A nanobody against an archaeal SH3 domain-containing protein

The target, from unclassified Candidatus Bathyarchaeota: MKRQRYRVVKEHRASFPYAMLASEGDEVTVGREDPEMPGWYWCKDGRGIEMWVPSTHLAIDGKKGKFTQDYNSTELDAAVGETVQRLGESLGWIECLNGQWRYGWIPLPKLEHLD

The starting nanobody, numbered sequentially along the chain: QVQLVESGGGSVQAGGSLRLSCAASGYTLSNLDAGWFRQAPGKEREGVAALFQEDDWIYYADSVKGRFTVSLDNAKNTVYLQMNSLKPEDTALYYCAAAEISDTRRRRVSLKIYWGQGTQVTVSA

Here is the predicted structure of the unmutated complex.
């Protein structure tokens, strides 16, 4: 099955030097929603890691959240002109795999669809 | 269990050519993505070329475009890297690699990479 590809049109640098890695069923404390990116919540996991988590990956009940699928918050550093493959999409961000076999999220406005 | 065995490395003068081979066993390479990475002393391992076979996409690092060609011989289950117009900057340990990309039924993307042991390429000025 052929994956959709994008061209990077604006450089992306990861916003955090660490990542949250979660499995389906893991719990988090759900905090504030990002005022500029609706649906992204600042969460704290059981190890004390704090990170933005998209609501597409959580069942939220008040300040409690439970992952409905695995989540890796890693962002992908990307230079203009690179090609990346789309692995998924959530709330304005694309899960990508690049030609170096590196995984990460990139904001959709930094990408141009190539199909 | 995937096993990858590289061959074809060696020493050449700048401007020369080498062809690297990587024979795979334990899996059929046509069912995987396959490619070549390299690591020079004191540097991070970097991807050189890759075949994304389900996607009909061939990746090359900018530093090797037009000089290197990756290909697959399905009958021999072997991936090749043809290296032309070699430069001293191409000196590195070259690794064959194969990748399995996730089973989406679990709603998880996972990437598993199988590595060869590496073959040395040395390019003298």
């Amino acid at each position: 099955m052929k994956r959709q590809r994008y061209r990077v049109v604006k450089e992306h640098r990861a916003s955090f030097p660490y990542a949250m890695l979660a499995s389906e069923g893991d719990e988090v404390t759900v905090g504030r929603e990002d005022p500029e990116m609706p649906g992204w919540y600042w969460c704290k996991d059981g190890r004390g890691i704090e990170m933005w988590v998209p609501s597409t990956h959580l069942a939220i009940d008040g300040k409690k959240g439970k992952f409905t699928q695995d989540y890796n918050s890693t962002e992908l550093d990307a230079a203009v002109g690179e090609t990346v493959q789309r692995l998924g999409e959530s709330l304005g961000w694309i899960e990508c795999l690049n030609g170096q076999w590196r995984y990460g999220w990139i904001p959709l406005p930094k990408l141009e669809h190539l199909d | 269990q995937v096993q990858l065995v590289e061959s074809g490395g060696g020493s050449v003068q700048a401007g020369g050519s080498l062809r690297l081979s990587c024979a795979a066993s334990g899996y059929t390479l046509s069912n995987l993505d396959a490619g070549w990475f390299r690591q020079a002393p004191g540097k991070e391992r970097e991807g050189v070329a890759a075949l994304f076979q389900e996607d009909d996409w061939i990746y090359y690092a900018d530093s090797v475009k037009g000089r290197f060609t990756v290909s697959l011989d399905n009958a021999k289950n072997t991936v090749y890297l043809q290296m032309n117009s070699l430069k001293p900057e191409d000196t590195a340990l070259y690794y064959c690699a194969a990748a399995e990309i996730s089973d989406t039924r679990r709603r998880r993307v996972s990437l598993k990479i199988y590595w060869g042991q590496g073959t040395q390429v040395t390019v003298s000025a």

The site centers on target strand residues Gln85, Leu87, Leu97 and Trp101 and the Gly99–Gln100 loop, with Arg3 and Arg5 near the N-terminus and Gln69 and Asp70 in another loop. The nanobody meets it with CDR2, CDR3 and a little of CDR1 and the framework. All structures here are models, so every effect on binding is a prediction, not a measurement. Each mutant is built on the best design so far, the reference, and compared with it.

If we make Ala99Leu in CDR3, the binder is predicted to bind much better. Alanine already touches target Trp101, and leucine keeps that contact, probably covering the indole more fully. Binder Trp57 also reaches target Gly99 and binder Leu111 meets target Tyr103, while binder Ile101 leaves target Leu97. This becomes the reference.

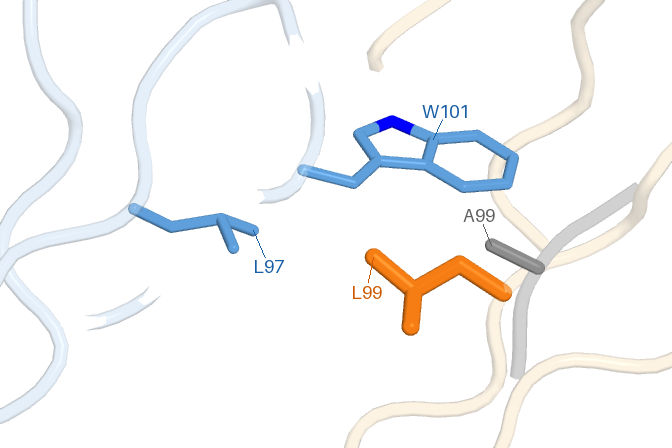
Ala99Leu beside target Leu97 and Trp101, with the old side chain gray, the new one orange and target residues blue. In every panel, a dashed line is a polar contact in that particular model; the description keeps to bonds found in a majority of the models.

In terms of predicted binding, Ala50Gly with Phe52Tyr in CDR2 is a large step backward. Glycine gives up alanine's contact with target Trp101. Tyrosine hydrogen-bonds to that tryptophan and touches target Gln85, but loses the phenylalanine's contacts with target Leu97 and Gly99. A polar bond may be poor payment for lost nonpolar packing, though either mutation could be responsible.

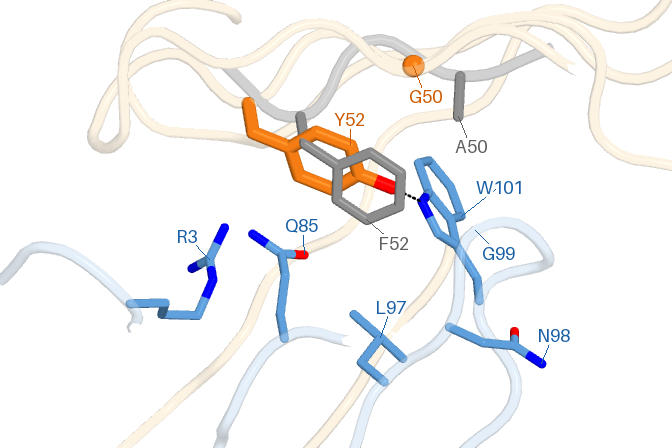
Ala50Gly and Phe52Tyr with target Gln85, Leu97, Gly99 and Trp101.

Compared with the reference, the binder carrying Arg107Gly and Arg108Ser in CDR3 shows a predicted gain in affinity. That comes despite losing the salt bridge from Arg107 to target Asp70. Arg108 only grazed the target, whereas serine hydrogen-bonds to target Gln69, and binder Asp103 now pairs with target Arg3. Shedding two long, positive side chains may let the loop settle differently. Both mutations are kept.

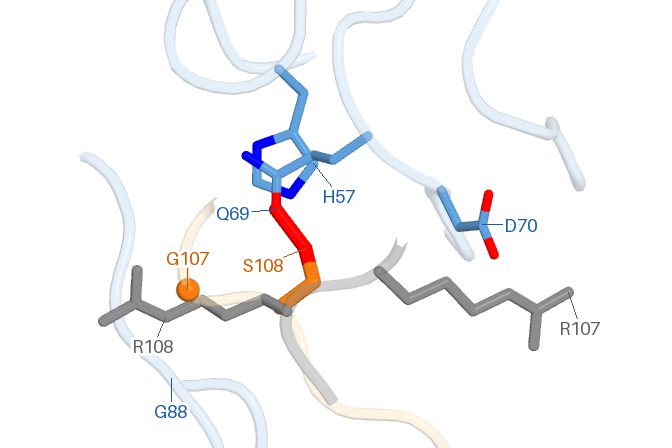
Arg107Gly and Arg108Ser near target Gln69, Asp70 and Gly88.

With Ile101Asp and Ser108Val, both in CDR3, the binder is expected to bind much worse. Aspartate trades a hydrophobic contact with target Leu87 for a salt bridge to target Arg3, and binder Asp103 loses its own bridge to that arginine. Valine cannot make serine's side-chain hydrogen bond and drifts from target Gln69. Binder Leu111 also leaves target Leu87, so the new ion pair seems to buy little.

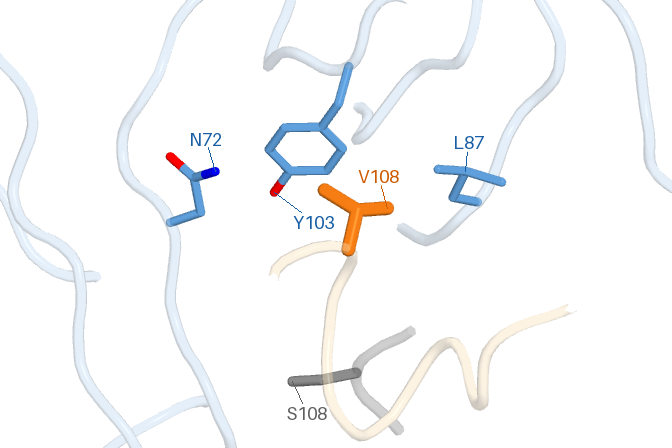
Ser108Val with target Asn72, Leu87 and Tyr103, the old binder laid onto the new pose.

For binding, Asp103Ile in CDR3 is a predicted improvement. The salt bridge to target Arg3 goes, and isoleucine lies against target Leu87, which binder Leu111 vacates. Binder Ser108 shifts from target Gln69 to Asp70, and binder Val109 touches target Tyr103. Covering a leucine is apparently worth more here than an ion pair that must compete with water. This is the new reference.

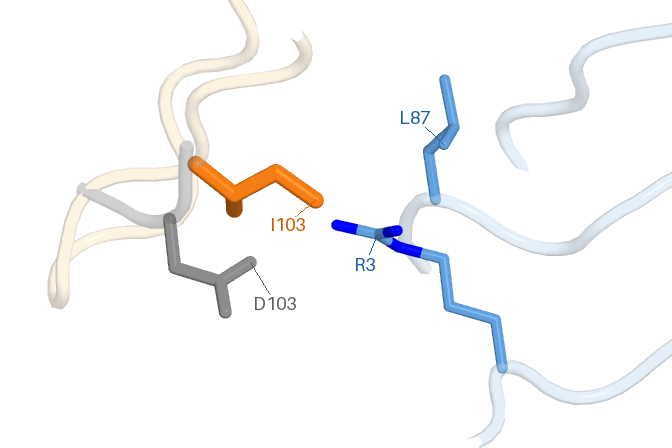
Asp103Ile with target Arg3 and Leu87.

Relative to it, the CDR3 mutant with Gly107Arg and Leu111Ile shows a large computed loss of affinity. The restored arginine merely brushes target Gln69, as glycine did, without recovering its salt bridge. Isoleucine touches target Tyr103 just as leucine did, and binder Trp57 loses target Gly99. These modest contact changes do not explain so large a drop.

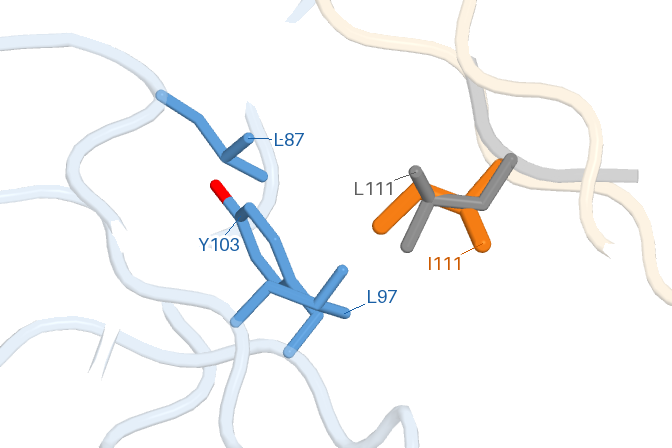
Leu111Ile with target Leu87, Leu97 and Tyr103.

If Gly35Tyr is made in CDR1, binding is predicted to be much worse. Glycine sits just within reach of target Trp101, and with tyrosine there the complex cannot be modeled reliably, so there are no new contacts to read. My inference is that the ring takes up space the tryptophan needs.

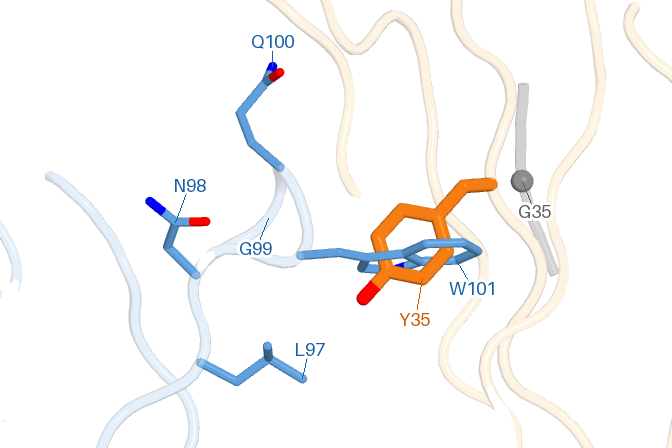
Gly35Tyr laid onto the earlier design's pose, with target Gly99, Gln100 and Trp101.

As for Gly107Leu with Leu111Asp in CDR3, the prediction is a large step backward. Unlike glycine, Leu107 makes firm contacts, with target Leu21, Ala22, Ser23 and Asp70, but Asp111 abandons target Tyr103. Binder Ile103 leaves target Leu87 and binder Trp57 leaves target Gly99. Binder Asp33 gains target Arg3 and Trp101, yet the additions apparently cannot replace the lost hydrophobic packing.

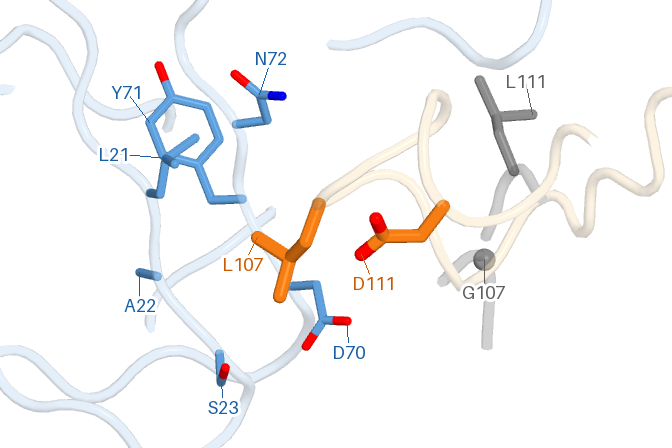
Gly107Leu and Leu111Asp with target Leu21, Ala22, Ser23 and Asp70, the old binder laid onto the new pose.

Against the reference, the binder with Phe52Leu in CDR2 and Ser108His in CDR3 shows a large predicted loss of affinity. Histidine, like serine, hydrogen-bonds to target Asp70, and it also touches target Gln69. Leucine, however, loses the phenylalanine's hold on target Gly99 and Trp101, and nearby binder Asp55 loses its hydrogen bond to target Gln85. The contacts point toward a loosened CDR2, although the pair does not isolate it.

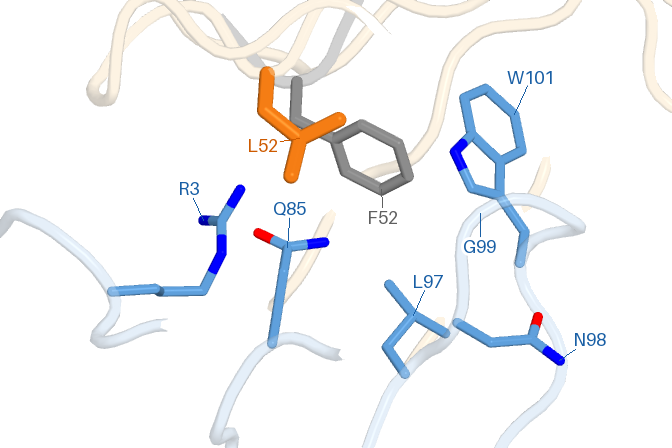
Phe52Leu with target Arg3, Gln85, Gly99 and Trp101.

Make Asp55Tyr and Tyr59Met in CDR2, and the binder is expected to bind worse. Tyr55 rests against target Arg5 and Gln85 but lacks aspartate's hydrogen bonds to Gln85 and the target Arg3 backbone. Met59 keeps target Gly99 while losing both contact and hydrogen bond with target Gln100. Each mutation gives up polar pairing, which plausibly accounts for the decline.

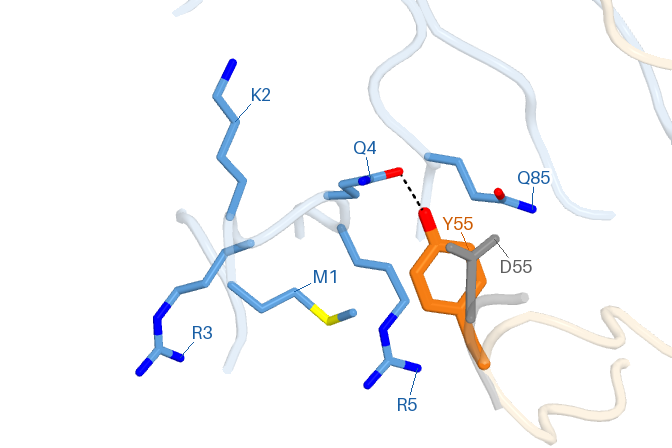
Asp55Tyr with target Arg3, Arg5 and Gln85.

In binding terms, Arg106Lys in CDR3 is predicted to be neither a gain nor a loss. Lysine preserves the salt bridge to target Glu24 and the main-chain hydrogen bond to target Gln69. Arginine's additional bond to the target Thr68 backbone disappears, evidently at little cost. The reference keeps its arginine.

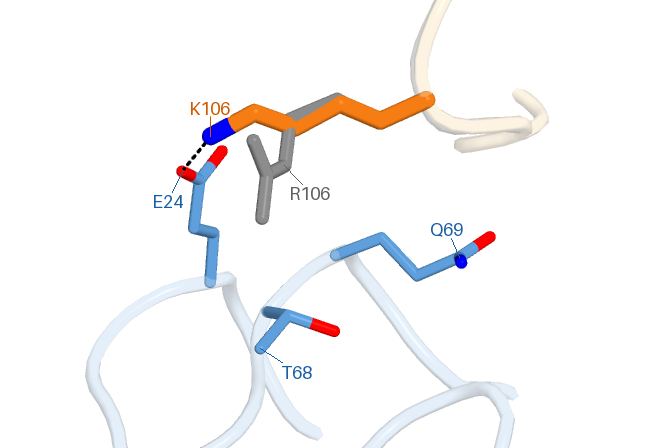
Arg106Lys with target Glu24, Thr68 and Gln69.

Next to the reference, the mutant carrying Gly35Ala in CDR1 and Ile101Leu in CDR3 shows a modeled loss of affinity. Residue 101 moves from target Arg3 to Leu87, a reasonable partner for leucine. The new methyl at 35 touches target Trp101, but binder Ala50 loses its contact with that ring. Even a methyl may displace the tryptophan, though the two effects are not separated.

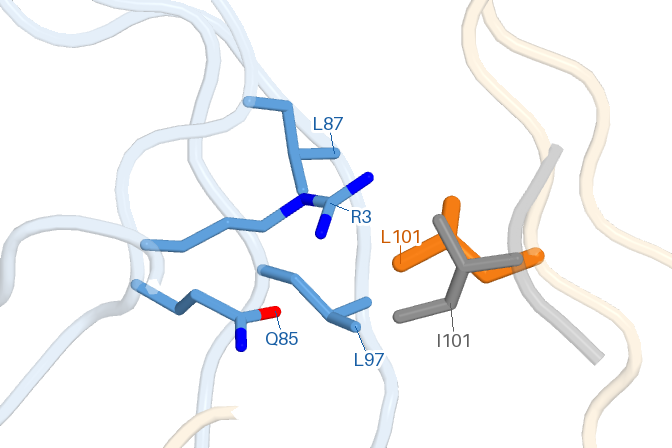
Ile101Leu with target Arg3, Leu87 and Leu97.

If Phe52Met is made in CDR2, the binder should, by the model, bind about equally well. Methionine loses target Gly99 but stays against target Trp101, which binder Asp33 now also touches. A flexible nonpolar chain seems able to stand in for the ring. Phenylalanine stays in the reference.

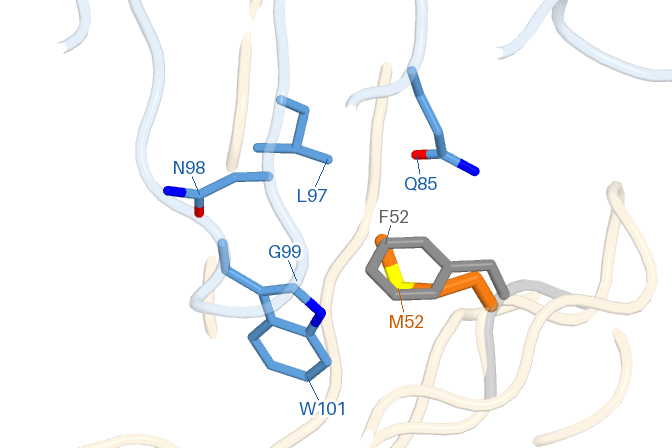
Phe52Met with target Leu97, Gly99 and Trp101.

For predicted binding, Gly35Asp in CDR1 is a large step backward. Aspartate presses on target Trp101, which glycine only skirted, while binder Ala50 loses that tryptophan and binder Trp57 loses target Gly99. Burying a carboxylate is probably costly, but with tyrosine and alanine also faring poorly here, the simplest reading is that there is no room for a side chain.

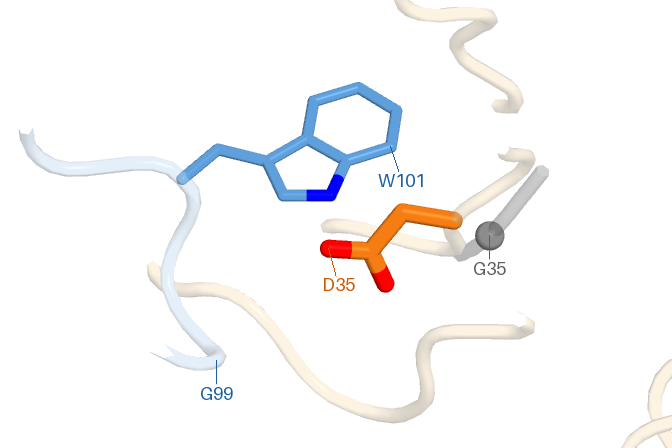
Gly35Asp with target Gly99 and Trp101.

Compared with the reference, the binder with Asp55Asn in CDR2 and Arg106Glu in CDR3 shows a predicted gain in affinity. Asparagine retains the hydrogen bonds to target Gln85 and the Arg3 backbone, so these need no charge, and now leans on target Arg5. Glutamate gives up target Glu24 and Thr68 but keeps the main-chain bond to target Gln69. Binder Glu54 reaches target Arg3, and binder Trp57 reaches target Asn98. Neither mutation can be credited alone, and both enter the reference.

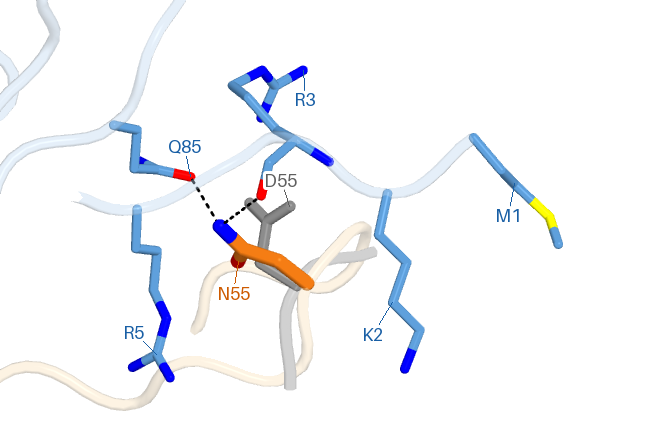
Asp55Asn with target Arg3, Arg5 and Gln85.

If Phe52Met is made on this new background, predicted binding is about the same. Methionine only skims target Gln85, Gly99 and Trp101, all of which phenylalanine contacts firmly. Binder Asp33 picks up target Trp101 and binder Ile101 picks up target Leu97, perhaps compensating. The mutation is not kept.

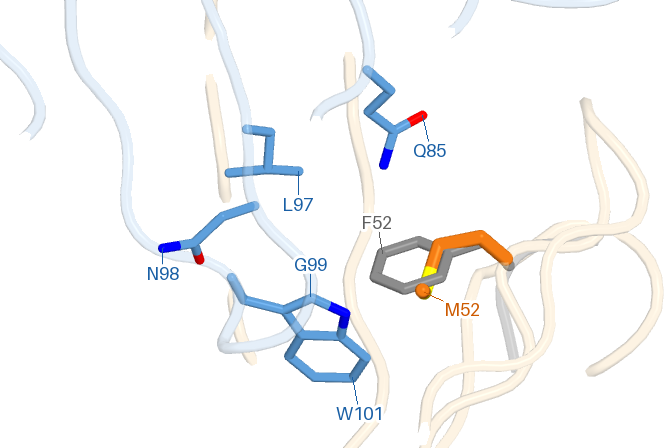
Phe52Met with target Gln85, Leu97, Gly99 and Trp101.

In terms of computed binding, Tyr59Trp in CDR2 with Ile101Leu in CDR3 is neither gain nor loss. Tryptophan still covers target Gly99 and Gln100, without tyrosine's hydrogen bond, and leucine sits more firmly than isoleucine against target Arg3 and Leu87. Binder Glu54 gains hydrogen bonds to the target's N-terminal backbone, while binder Ala50 loses target Trp101. The changes may simply cancel, and the reference stands. Leucine's tolerance here casts more suspicion on Gly35Ala in the earlier pair.

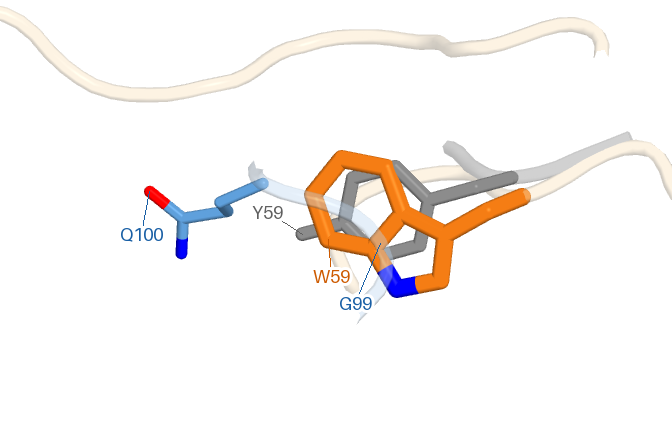
Tyr59Trp with target Gly99 and Gln100.

Relative to the reference, the binder carrying Asp56Trp in CDR2 shows no real change in predicted affinity. Aspartate's salt bridge to target Lys2 is lost and tryptophan finds no lasting partner, though binder Asn55 now touches the lysine. That ion pair probably contributes little. The mutation is not carried forward.

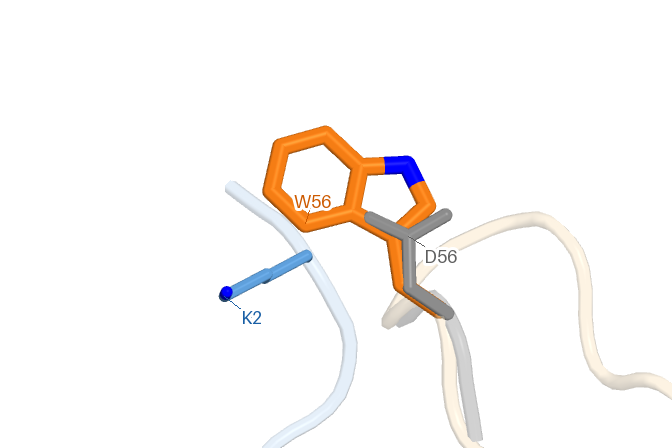
Asp56Trp with target Lys2.

The best design therefore carries Asp55Asn, Ala99Leu, Asp103Ile, Arg106Glu, Arg107Gly and Arg108Ser. Its interface is modeled with confidence, and it is predicted to bind much better than the starting nanobody.

Its sequence: QVQLVESGGGSVQAGGSLRLSCAASGYTLSNLDAGWFRQAPGKEREGVAALFQENDWIYYADSVKGRFTVSLDNAKNTVYLQMNSLKPEDTALYYCAALEISITREGSVSLKIYWGQGTQVTVSA

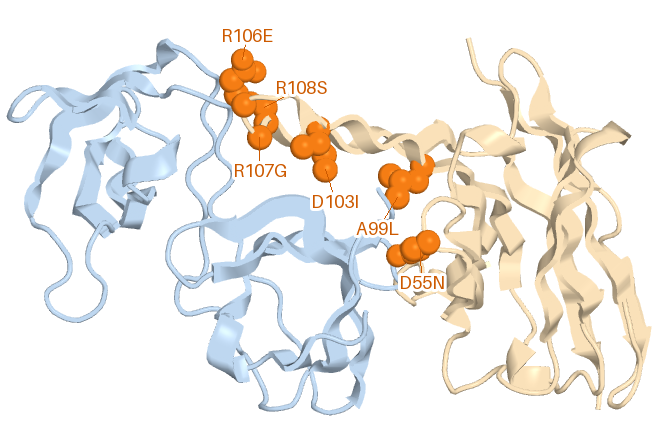
The final complex, with the target pale blue, the binder pale orange and side chains that differ from the start as orange spheres.

The predictions favor, above all, a close nonpolar enclosure for target Trp101, supplied by binder Phe37, Ala50, Phe52, Ala97, Leu99 and Ile113. Leucine is much preferred to alanine at 99, methionine can serve at 52, and 35 is best left as glycine. Target Leu87 and Tyr103 call for aliphatic partners, here binder Ile103, Val109 and Leu111.

Around that core, the models favor aromatics at binder 57 and 59 over the target's Gly99 loop, with the binder Gly47 backbone bonding to target Gln100. Binder 55 suits a small hydrogen-bonding side chain for target Gln85 and the Arg3 backbone, and glycine and serine at binder 107 and 108 suit the target's Gln69–Asp70 loop. Salt bridges appear dispensable, since those from binder 56, 103, 106 and 107 are all given up without a net predicted loss. What the predictions warn against is crowding target Trp101 from binder 35 and, less certainly because those mutations come in pairs, putting aspartate at 101 or 111 or trading nonpolar packing for a polar contact.